Optimizing an antibody Fv against a Chitinophagaceae 2Fe-2S ferredoxin-type protein

Target: MYQIKVKFEQVGRSPVVLHQVAASQSLLDICLDNGIELQHKCGASCACSTCHLYVVTGMAFLSGITSREEDFIERAENPRPESRLGCQCTLLPGTGELEIMVPDQQQFVQEEEGILL

Starting Fv: VH: EVQLQESGPSLVKPSQTLSLTCSVTGDSATSLAWSWIRKFPGNKLEYMGYIDASGNTYYHPSLKSRISITRDTSKNQHYLQLSSVTTEDTATYYCANFNFRYWGEGTLVTVSA VL: DIVLTQSPATLSVTPGDSVSLSCRASQSVDNFLHWYQQKSHESPRLLIKYANQLESGIPSRFSGSGSGTDFTLSINSVETEDFGMYFCQQTRQKPWTFGGGTKLEIK

Structure prediction before any mutation:
Amino acid sequence: MYQIKVKFEQVGRSPVVLHQVAASQSLLDICLDNGIELQHKCGASCACSTCHLYVVTGMAFLSGITSREEDFIERAENPRPESRLGCQCTLLPGTGELEIMVPDQQQFVQEEEGILL
Amino acid sequence: EVQLQESGPSLVKPSQTLSLTCSVTGDSATSLAWSWIRKFPGNKLEYMGYIDASGNTYYHPSLKSRISITRDTSKNQHYLQLSSVTTEDTATYYCANFNFRYWGEGTLVTVSA
Amino acid sequence: DIVLTQSPATLSVTPGDSVSLSCRASQSVDNFLHWYQQKSHESPRLLIKYANQLESGIPSRFSGSGSGTDFTLSINSVETEDFGMYFCQQTRQKPWTFGGGTKLEIK
């Protein structure tokens, strides 16, 4: 079971702490199941960058990044070494604590940049 | 699959602006975030900065007043400009993609009177 | 700035030997530590990302370990093509920094 602290780049939005999160789920599914908005225009198929988020701590608890995921992350706004696609990173078996940051979810800006490029 | 190639003058005089072009060719593995790195004599590597898909930039703090990274997506090129150079800017300059999987061949730039 | 100290500065070995190269960070970089090889007159080549993830196309004789401040690149049974410079890089904190390198040379 994991504890996940979810922070938001959106100004004025308080962090959410998720307790007792089960392994073998994607970070996208975890966010959606807990009412946390995270874009996923390609339906979680690793064909866009809209489910982009940052793993501030706990990257070692997540499935390894693939070259395809890395290529789509480079198309995102403000990519960082801690960038992951929420649909592509799955909690590995075990326990631990993670901290993630959800980027501002302005769909119009991200959709135009992520899709057209 | 992706290939990067630096081009520009190999000799620049002090106080001038160093200008380099990175040309990107190859398959549809289109990275839109690009880095510049330089290697000084003595094997010291320095990360200079990047430009991302939206045109946002990051610059090393020591270079921030002198560096500009720009791009022309229609030409698959990105550019480095470093103003007011001194002999301490003599280095081999590399372009790379953001995740450092693809590197250019490097180009030696010597700053000398 | 986070300083990465690589040791030894030079490592002389015979092909077939197994070796370990050290990288120590001045403060924790978690697993945001990457390893590169650079042969004479070539560009750096990414070997290991996130401390222990082997990059696609890199031979399995290369491996990485460590977290926090102490990291190791291991080469099992060095081949003649492996001689050259090895650099570590941290991307935990900007400015992103490189180690000073370890030269792996033929004995």

The site on this ferredoxin-type domain ran from Val55 to Arg84. It included an acidic helix carrying Glu70, Asp71 and Glu74, the following loop around Pro79 and Pro81, and a stretch from Met59 to Ile65. Numbering is sequential along each chain, and binder residues are marked VH or VL. All structures and binding effects here were computed, not measured. Each candidate was compared with the reference, the best design up to that point.

Candidate 1 changed VL lysine 49 to tyrosine and VL tryptophan 96 to phenylalanine. The lysine had formed a salt bridge with target Glu70, and the tryptophan had rested against Pro81. Per the model, the pair probably lowered affinity sharply. No reliable pose emerged, so neither mutation could be blamed individually.

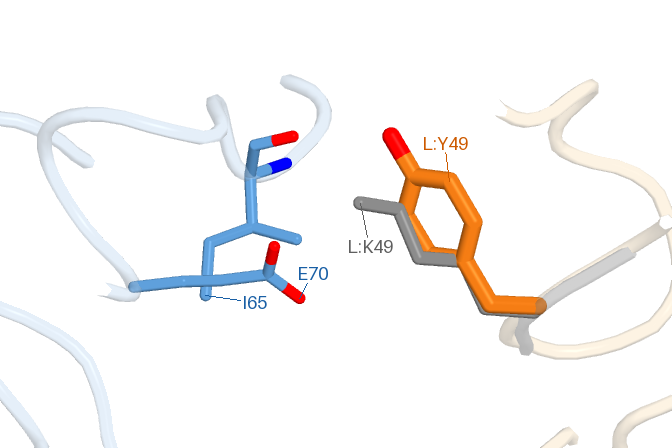
VL lysine 49 to tyrosine, overlaid on the reference pose near target Ile65 and Glu70, with the old side chain gray, the new one orange and target residues blue. Dashes in these pictures mark polar contacts in a single prediction; the discussion ignores those that don't recur across predictions.

Candidate 2 changed VH asparagine 97 to serine, at a CDR-H3 residue that packed against and hydrogen-bonded to target Glu74. For predicted binding, this was strongly detrimental. The complex could not be placed reliably; serine may have been too short to reach the carboxylate.

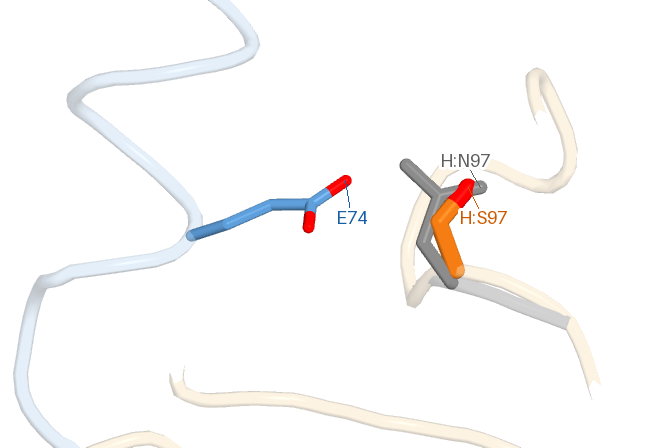
VH asparagine 97 to serine, overlaid on the reference pose beside target Glu74.

Candidate 3 changed VH serine 54 to asparagine and VL arginine 92 to leucine. The serine had touched target Glu77, and the arginine had hydrogen-bonded to the Val56 backbone. The variant lost much of its predicted affinity. Leucine cannot make that side-chain bond, but without a dependable pose the cause stayed open.

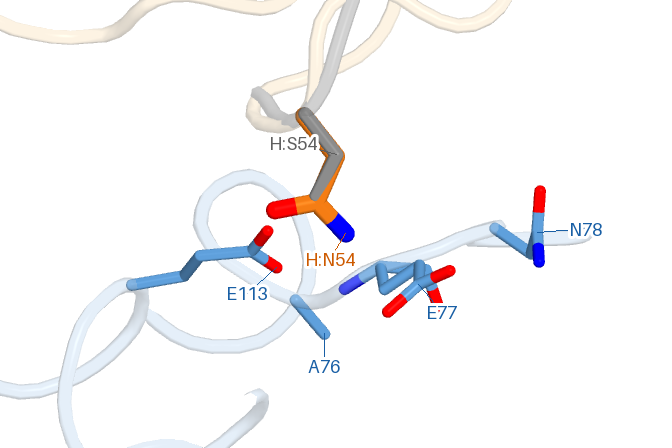
VH serine 54 to asparagine, overlaid on the reference pose near target Ala76, Glu77 and Asn78.

Candidate 4 changed VL threonine 91 to leucine, where CDR-L3 met target Pro81. The mutation improved computed affinity and was carried into the reference. Leucine kept the same partner, and its larger, nonpolar side chain presumably fitted the proline ring better.

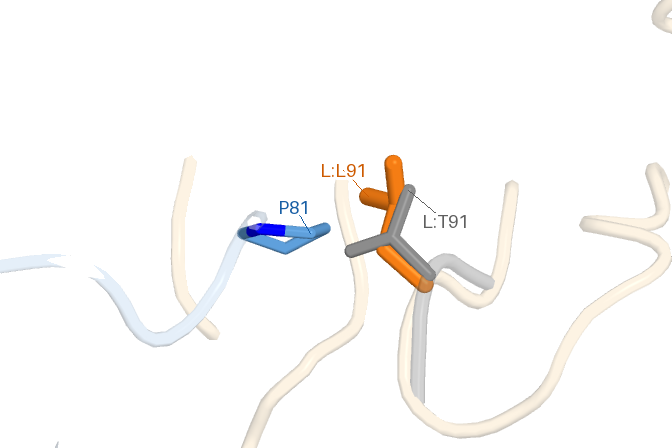
VL threonine 91 to leucine beside target Pro81.

Candidate 5 changed VL glutamine 53 to tyrosine in CDR-L2. Glutamine had contacted target Gly64 and hydrogen-bonded to the Ile65 backbone. Per the model, this probably cut affinity severely. Tyrosine still touched Gly64 but bonded to the Leu62 backbone, perhaps giving up Ile65 without enough new packing to compensate.

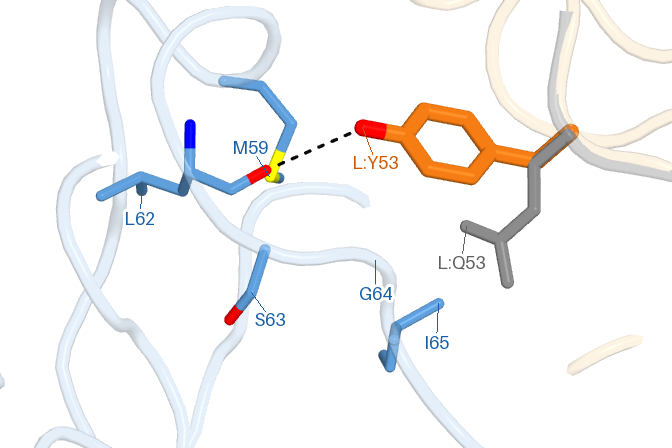
VL glutamine 53 to tyrosine near target Leu62, Gly64 and Ile65.

Candidate 6 changed VH leucine 32 to asparagine and VL phenylalanine 32 to leucine. The leucine had grazed target Glu74, while the phenylalanine had covered Met59, Pro81 and Glu82. For modelled binding, the combination was detrimental. VH Asn32 only brushed Glu74 and Arg75, and VL Leu32 retained just Glu82. Lost aromatic packing was a plausible cause, though neither mutation was tested alone.

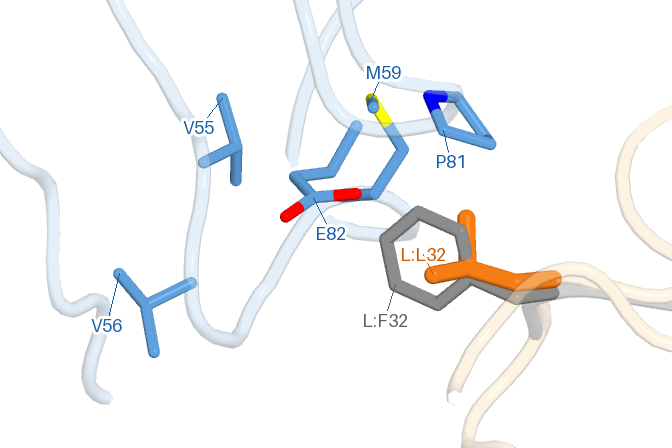
VL phenylalanine 32 to leucine near target Met59, Pro81 and Glu82.

Candidate 7 changed VL arginine 92 to tyrosine, replacing the hydrogen-bond donor to the target Val56 backbone. This variant lost predicted affinity. Tyrosine found no stable contact, suggesting that a long, flexible cation suited this spot near target Glu82 better.

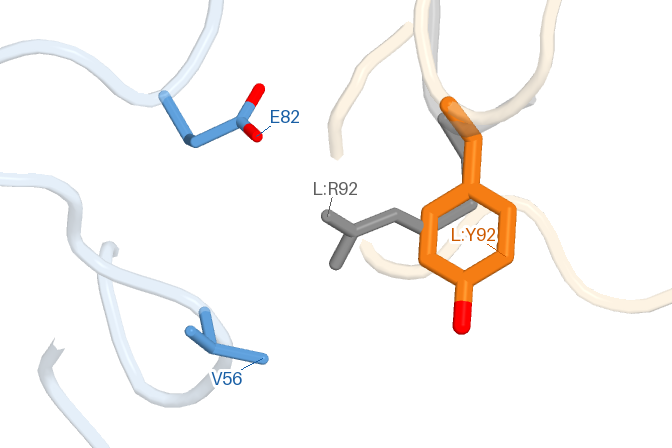
VL arginine 92 to tyrosine near target Val56 and Glu82.

Candidate 8 changed VH tyrosine 50 to asparagine, at a CDR-H2 residue that only skimmed target Pro79. Computed affinity was essentially conserved, and the reference stayed. Asparagine made no lasting contact, so the ring had probably contributed little.

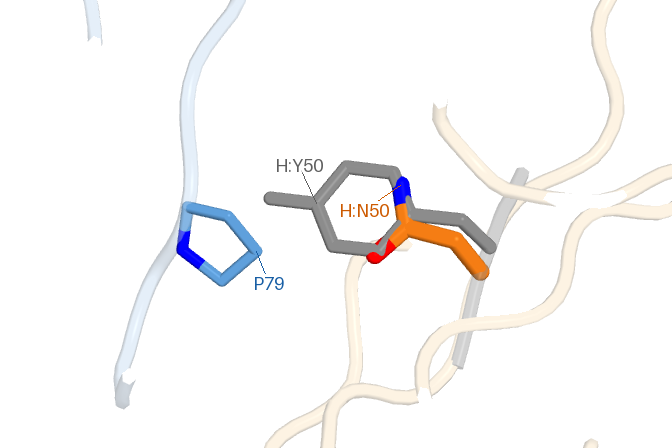
VH tyrosine 50 to asparagine near target Pro79.

Candidate 9 changed VL asparagine 31 to tryptophan, where CDR-L1 lay against target Met59. Per the model, affinity probably fell steeply. Tryptophan merely brushed Gly58, Met59 and Ala60, while VL Phe32 lost Met59 and VL Gln53 lost Gly64 and Ile65. The bulky ring seemed to push its neighbors off the target.

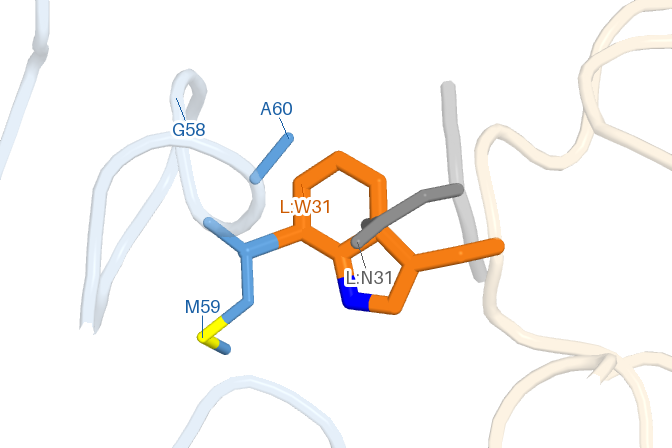
VL asparagine 31 to tryptophan near target Gly58, Met59 and Ala60.

Candidate 10 changed VH phenylalanine 100 to methionine and VL glutamine 53 to tryptophan. The phenylalanine had no regular target contact; the glutamine had engaged target Gly64 and the Ile65 backbone. For predicted binding, the pair was beneficial, and both entered the reference. VH Met100 stayed off the target, while VL Trp53 spread across Met59, Ser63, Gly64 and Ile65. That coverage, broader than tyrosine's, may have outweighed the hydrogen bonds lost here and between VH Arg101 and target Ser67, although methionine could have helped indirectly.

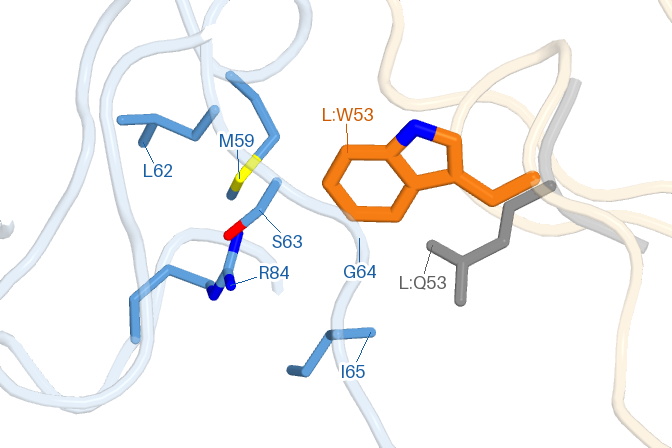
VL glutamine 53 to tryptophan near target Met59, Ser63, Gly64 and Ile65.

Candidate 11 changed VH asparagine 99 to phenylalanine in CDR-H3. Asparagine had packed against target Glu70 and Glu74, bonding to Glu74 through both side chain and backbone. The variant gained modelled affinity and became the reference. Phenylalanine kept the packing and the backbone bond and also reached Ile73. Covering this nonpolar part of the helix was apparently worth more than the side-chain bond. VL Glu55 also no longer sat close to the like-charged target Glu70.

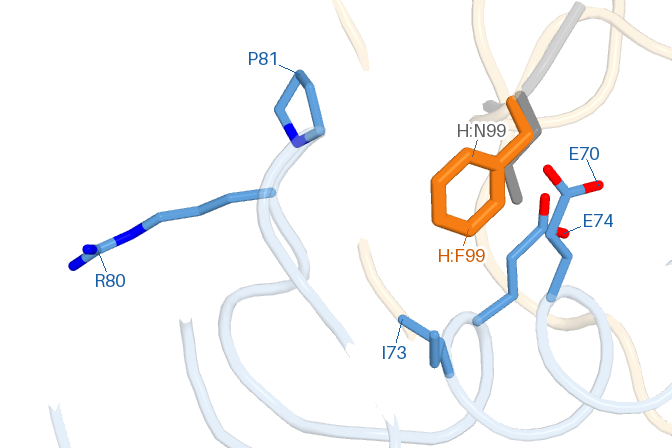
VH asparagine 99 to phenylalanine near target Glu70, Ile73 and Glu74.

Candidate 12 changed VH threonine 30 to glutamate, at a CDR-H1 position just grazing target Arg75. Predicted affinity held about level, so the mutation was not kept. Glutamate formed a salt bridge with Arg75, and VH Leu32 gained contacts with Glu74 and Arg75. The cost of desolvating the charges may have cancelled these gains.

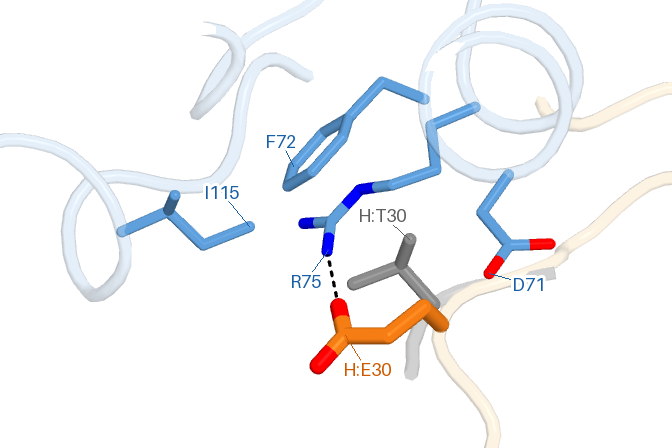
VH threonine 30 to glutamate near target Asp71 and Arg75.

Candidate 13 changed VL leucine 91 to methionine, again opposite target Pro81. Per the model, this probably left affinity about the same, and leucine stayed. Methionine also packed against the proline while other contacts shifted both ways, suggesting that either sizeable hydrophobic residue served.

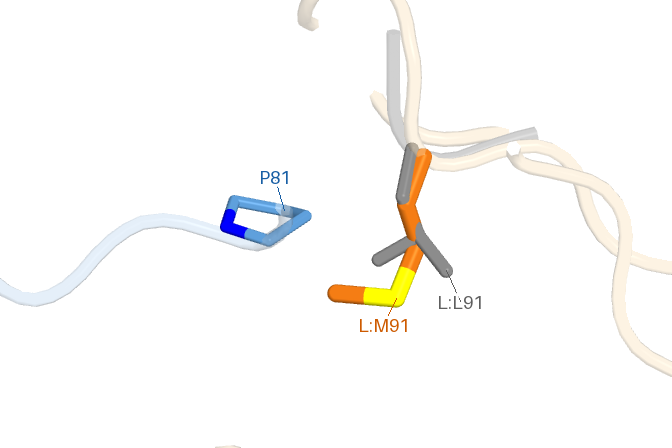
VL leucine 91 to methionine beside target Pro81.

Candidate 14 changed VH phenylalanine 99 to aspartate, replacing the ring that lay over target Glu70, Ile73 and Glu74. For computed binding, this was highly detrimental. The backbone bond survived, but aspartate put a negative charge beside both glutamates, and VH Ser31 and VH Ala33 lost Glu74. Repulsion and lost packing were the likely reasons.

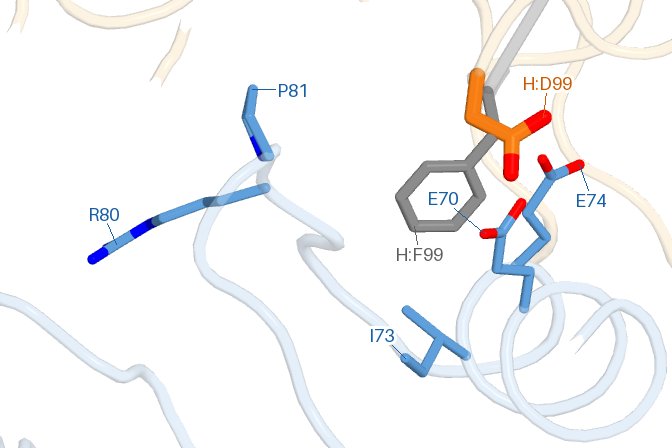
VH phenylalanine 99 to aspartate near target Glu70, Ile73 and Glu74.

Candidate 15 changed VH threonine 30 to asparagine and VL asparagine 31 to glutamine. In this reference, the former only brushed target Arg75, and the latter Met59 and Ala60. The variant roughly kept its predicted affinity and was not adopted. VH Asn30 had no settled contact and VL Gln31 packed against Ala60, so modest polar swaps seemed tolerable at these edges.

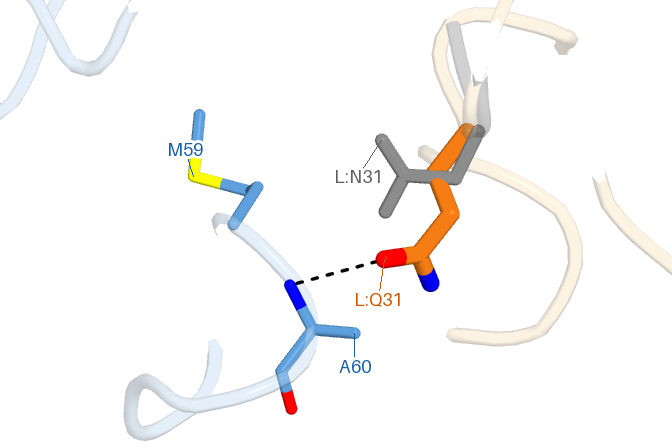
VL asparagine 31 to glutamine near target Met59 and Ala60.

Candidate 16 changed VH phenylalanine 98 to isoleucine and VL lysine 49 to alanine. The phenylalanine had spanned target Glu74, Pro79 and Arg80, with a backbone bond to Glu74; the lysine had paired with Glu70. Together the mutations compromised modelled affinity. Isoleucine kept only the Glu74 packing and alanine lost the salt bridge, although VH Phe99 picked up the target's proline loop. Either loss could have been responsible.

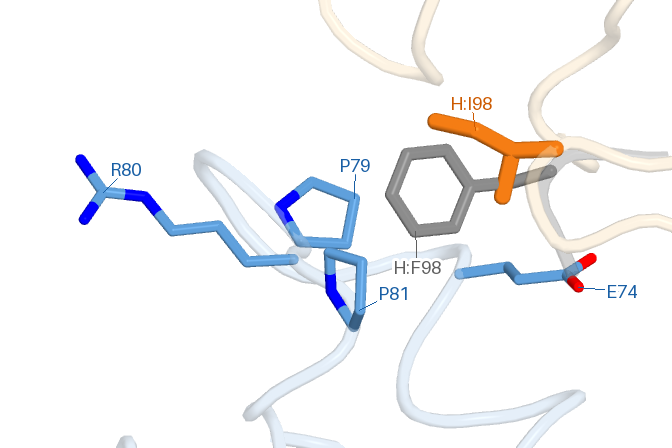
VH phenylalanine 98 to isoleucine near target Glu74, Pro79, Arg80 and Pro81.

Candidate 17 changed VL aspartate 30 to methionine, at a CDR-L1 residue lightly touching target Val56 and Thr57. Per the model, affinity probably changed little, and the reference stood. Methionine was equally peripheral. VL Arg92 lost its links to Val56 and Glu82 without an evident penalty, so those links alone may not explain candidate 7.

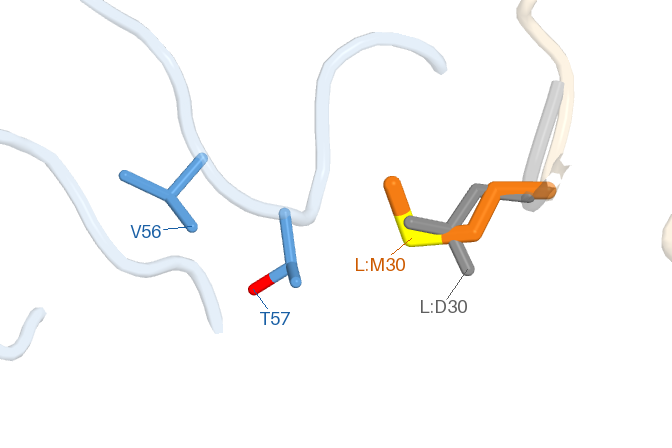
VL aspartate 30 to methionine near target Val56 and Thr57.

Candidate 18 changed VH serine 31 to alanine, at a CDR-H1 residue that packed against and hydrogen-bonded to target Glu74. For predicted binding, this was about neutral, and serine stayed. Alanine only grazed Asp71 and Glu74. The bond was perhaps dispensable because Glu74 had several other partners.

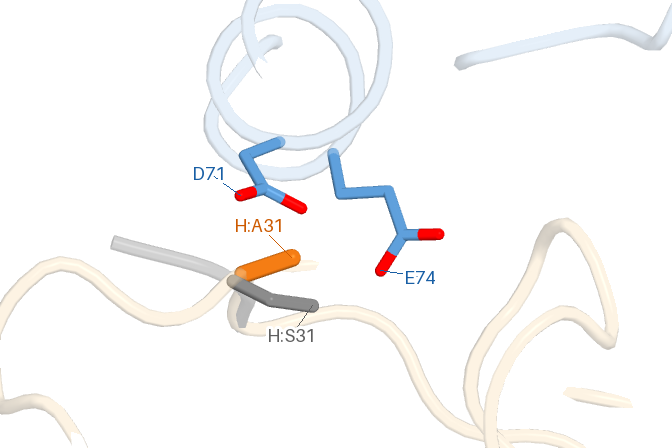
VH serine 31 to alanine near target Asp71 and Glu74.

The best design overall was candidate 11, with a confidently modelled interface and far better predicted binding than the start. It carried VH asparagine 99 to phenylalanine, VH phenylalanine 100 to methionine, VL glutamine 53 to tryptophan and VL threonine 91 to leucine.

Final Fv: VH: EVQLQESGPSLVKPSQTLSLTCSVTGDSATSLAWSWIRKFPGNKLEYMGYIDASGNTYYHPSLKSRISITRDTSKNQHYLQLSSVTTEDTATYYCANFFMRYWGEGTLVTVSA VL: DIVLTQSPATLSVTPGDSVSLSCRASQSVDNFLHWYQQKSHESPRLLIKYANWLESGIPSRFSGSGSGTDFTLSINSVETEDFGMYFCQQLRQKPWTFGGGTKLEIK

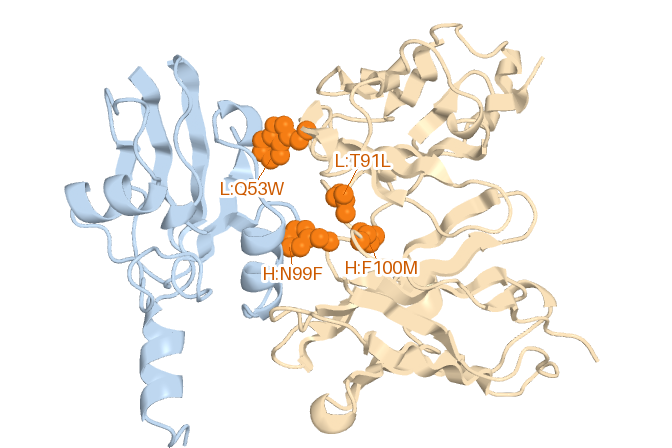
The final complex, with the target pale blue, the binder pale orange and side chains that differ from the start as orange spheres.

Against this target, the predictions favored nonpolar packing around a few polar anchors. On the acidic helix, that meant VH Asn97 bonded to Glu74 and VH Phe99 reaching Ile73, with VH Arg101 and VL Lys49 retained to pair with the carboxylates. At the proline loop they favored leucine or methionine at VL 91. The best design also kept the rings of VH Phe98, VL Phe32 and VL Trp96 there, though these were only replaced in double mutants. VL 53 did best as tryptophan over target Met59 to Ile65, in combination with VH Met100, and VL 92 did best as arginine.

The predictions disfavored an acid at VH 99, serine at VH 97, tryptophan at VL 31 and tyrosine at VL 53 or 92. The substitutions tried at VH 30, 31 and 50 and VL 30 made little computed difference, even when one added a salt bridge.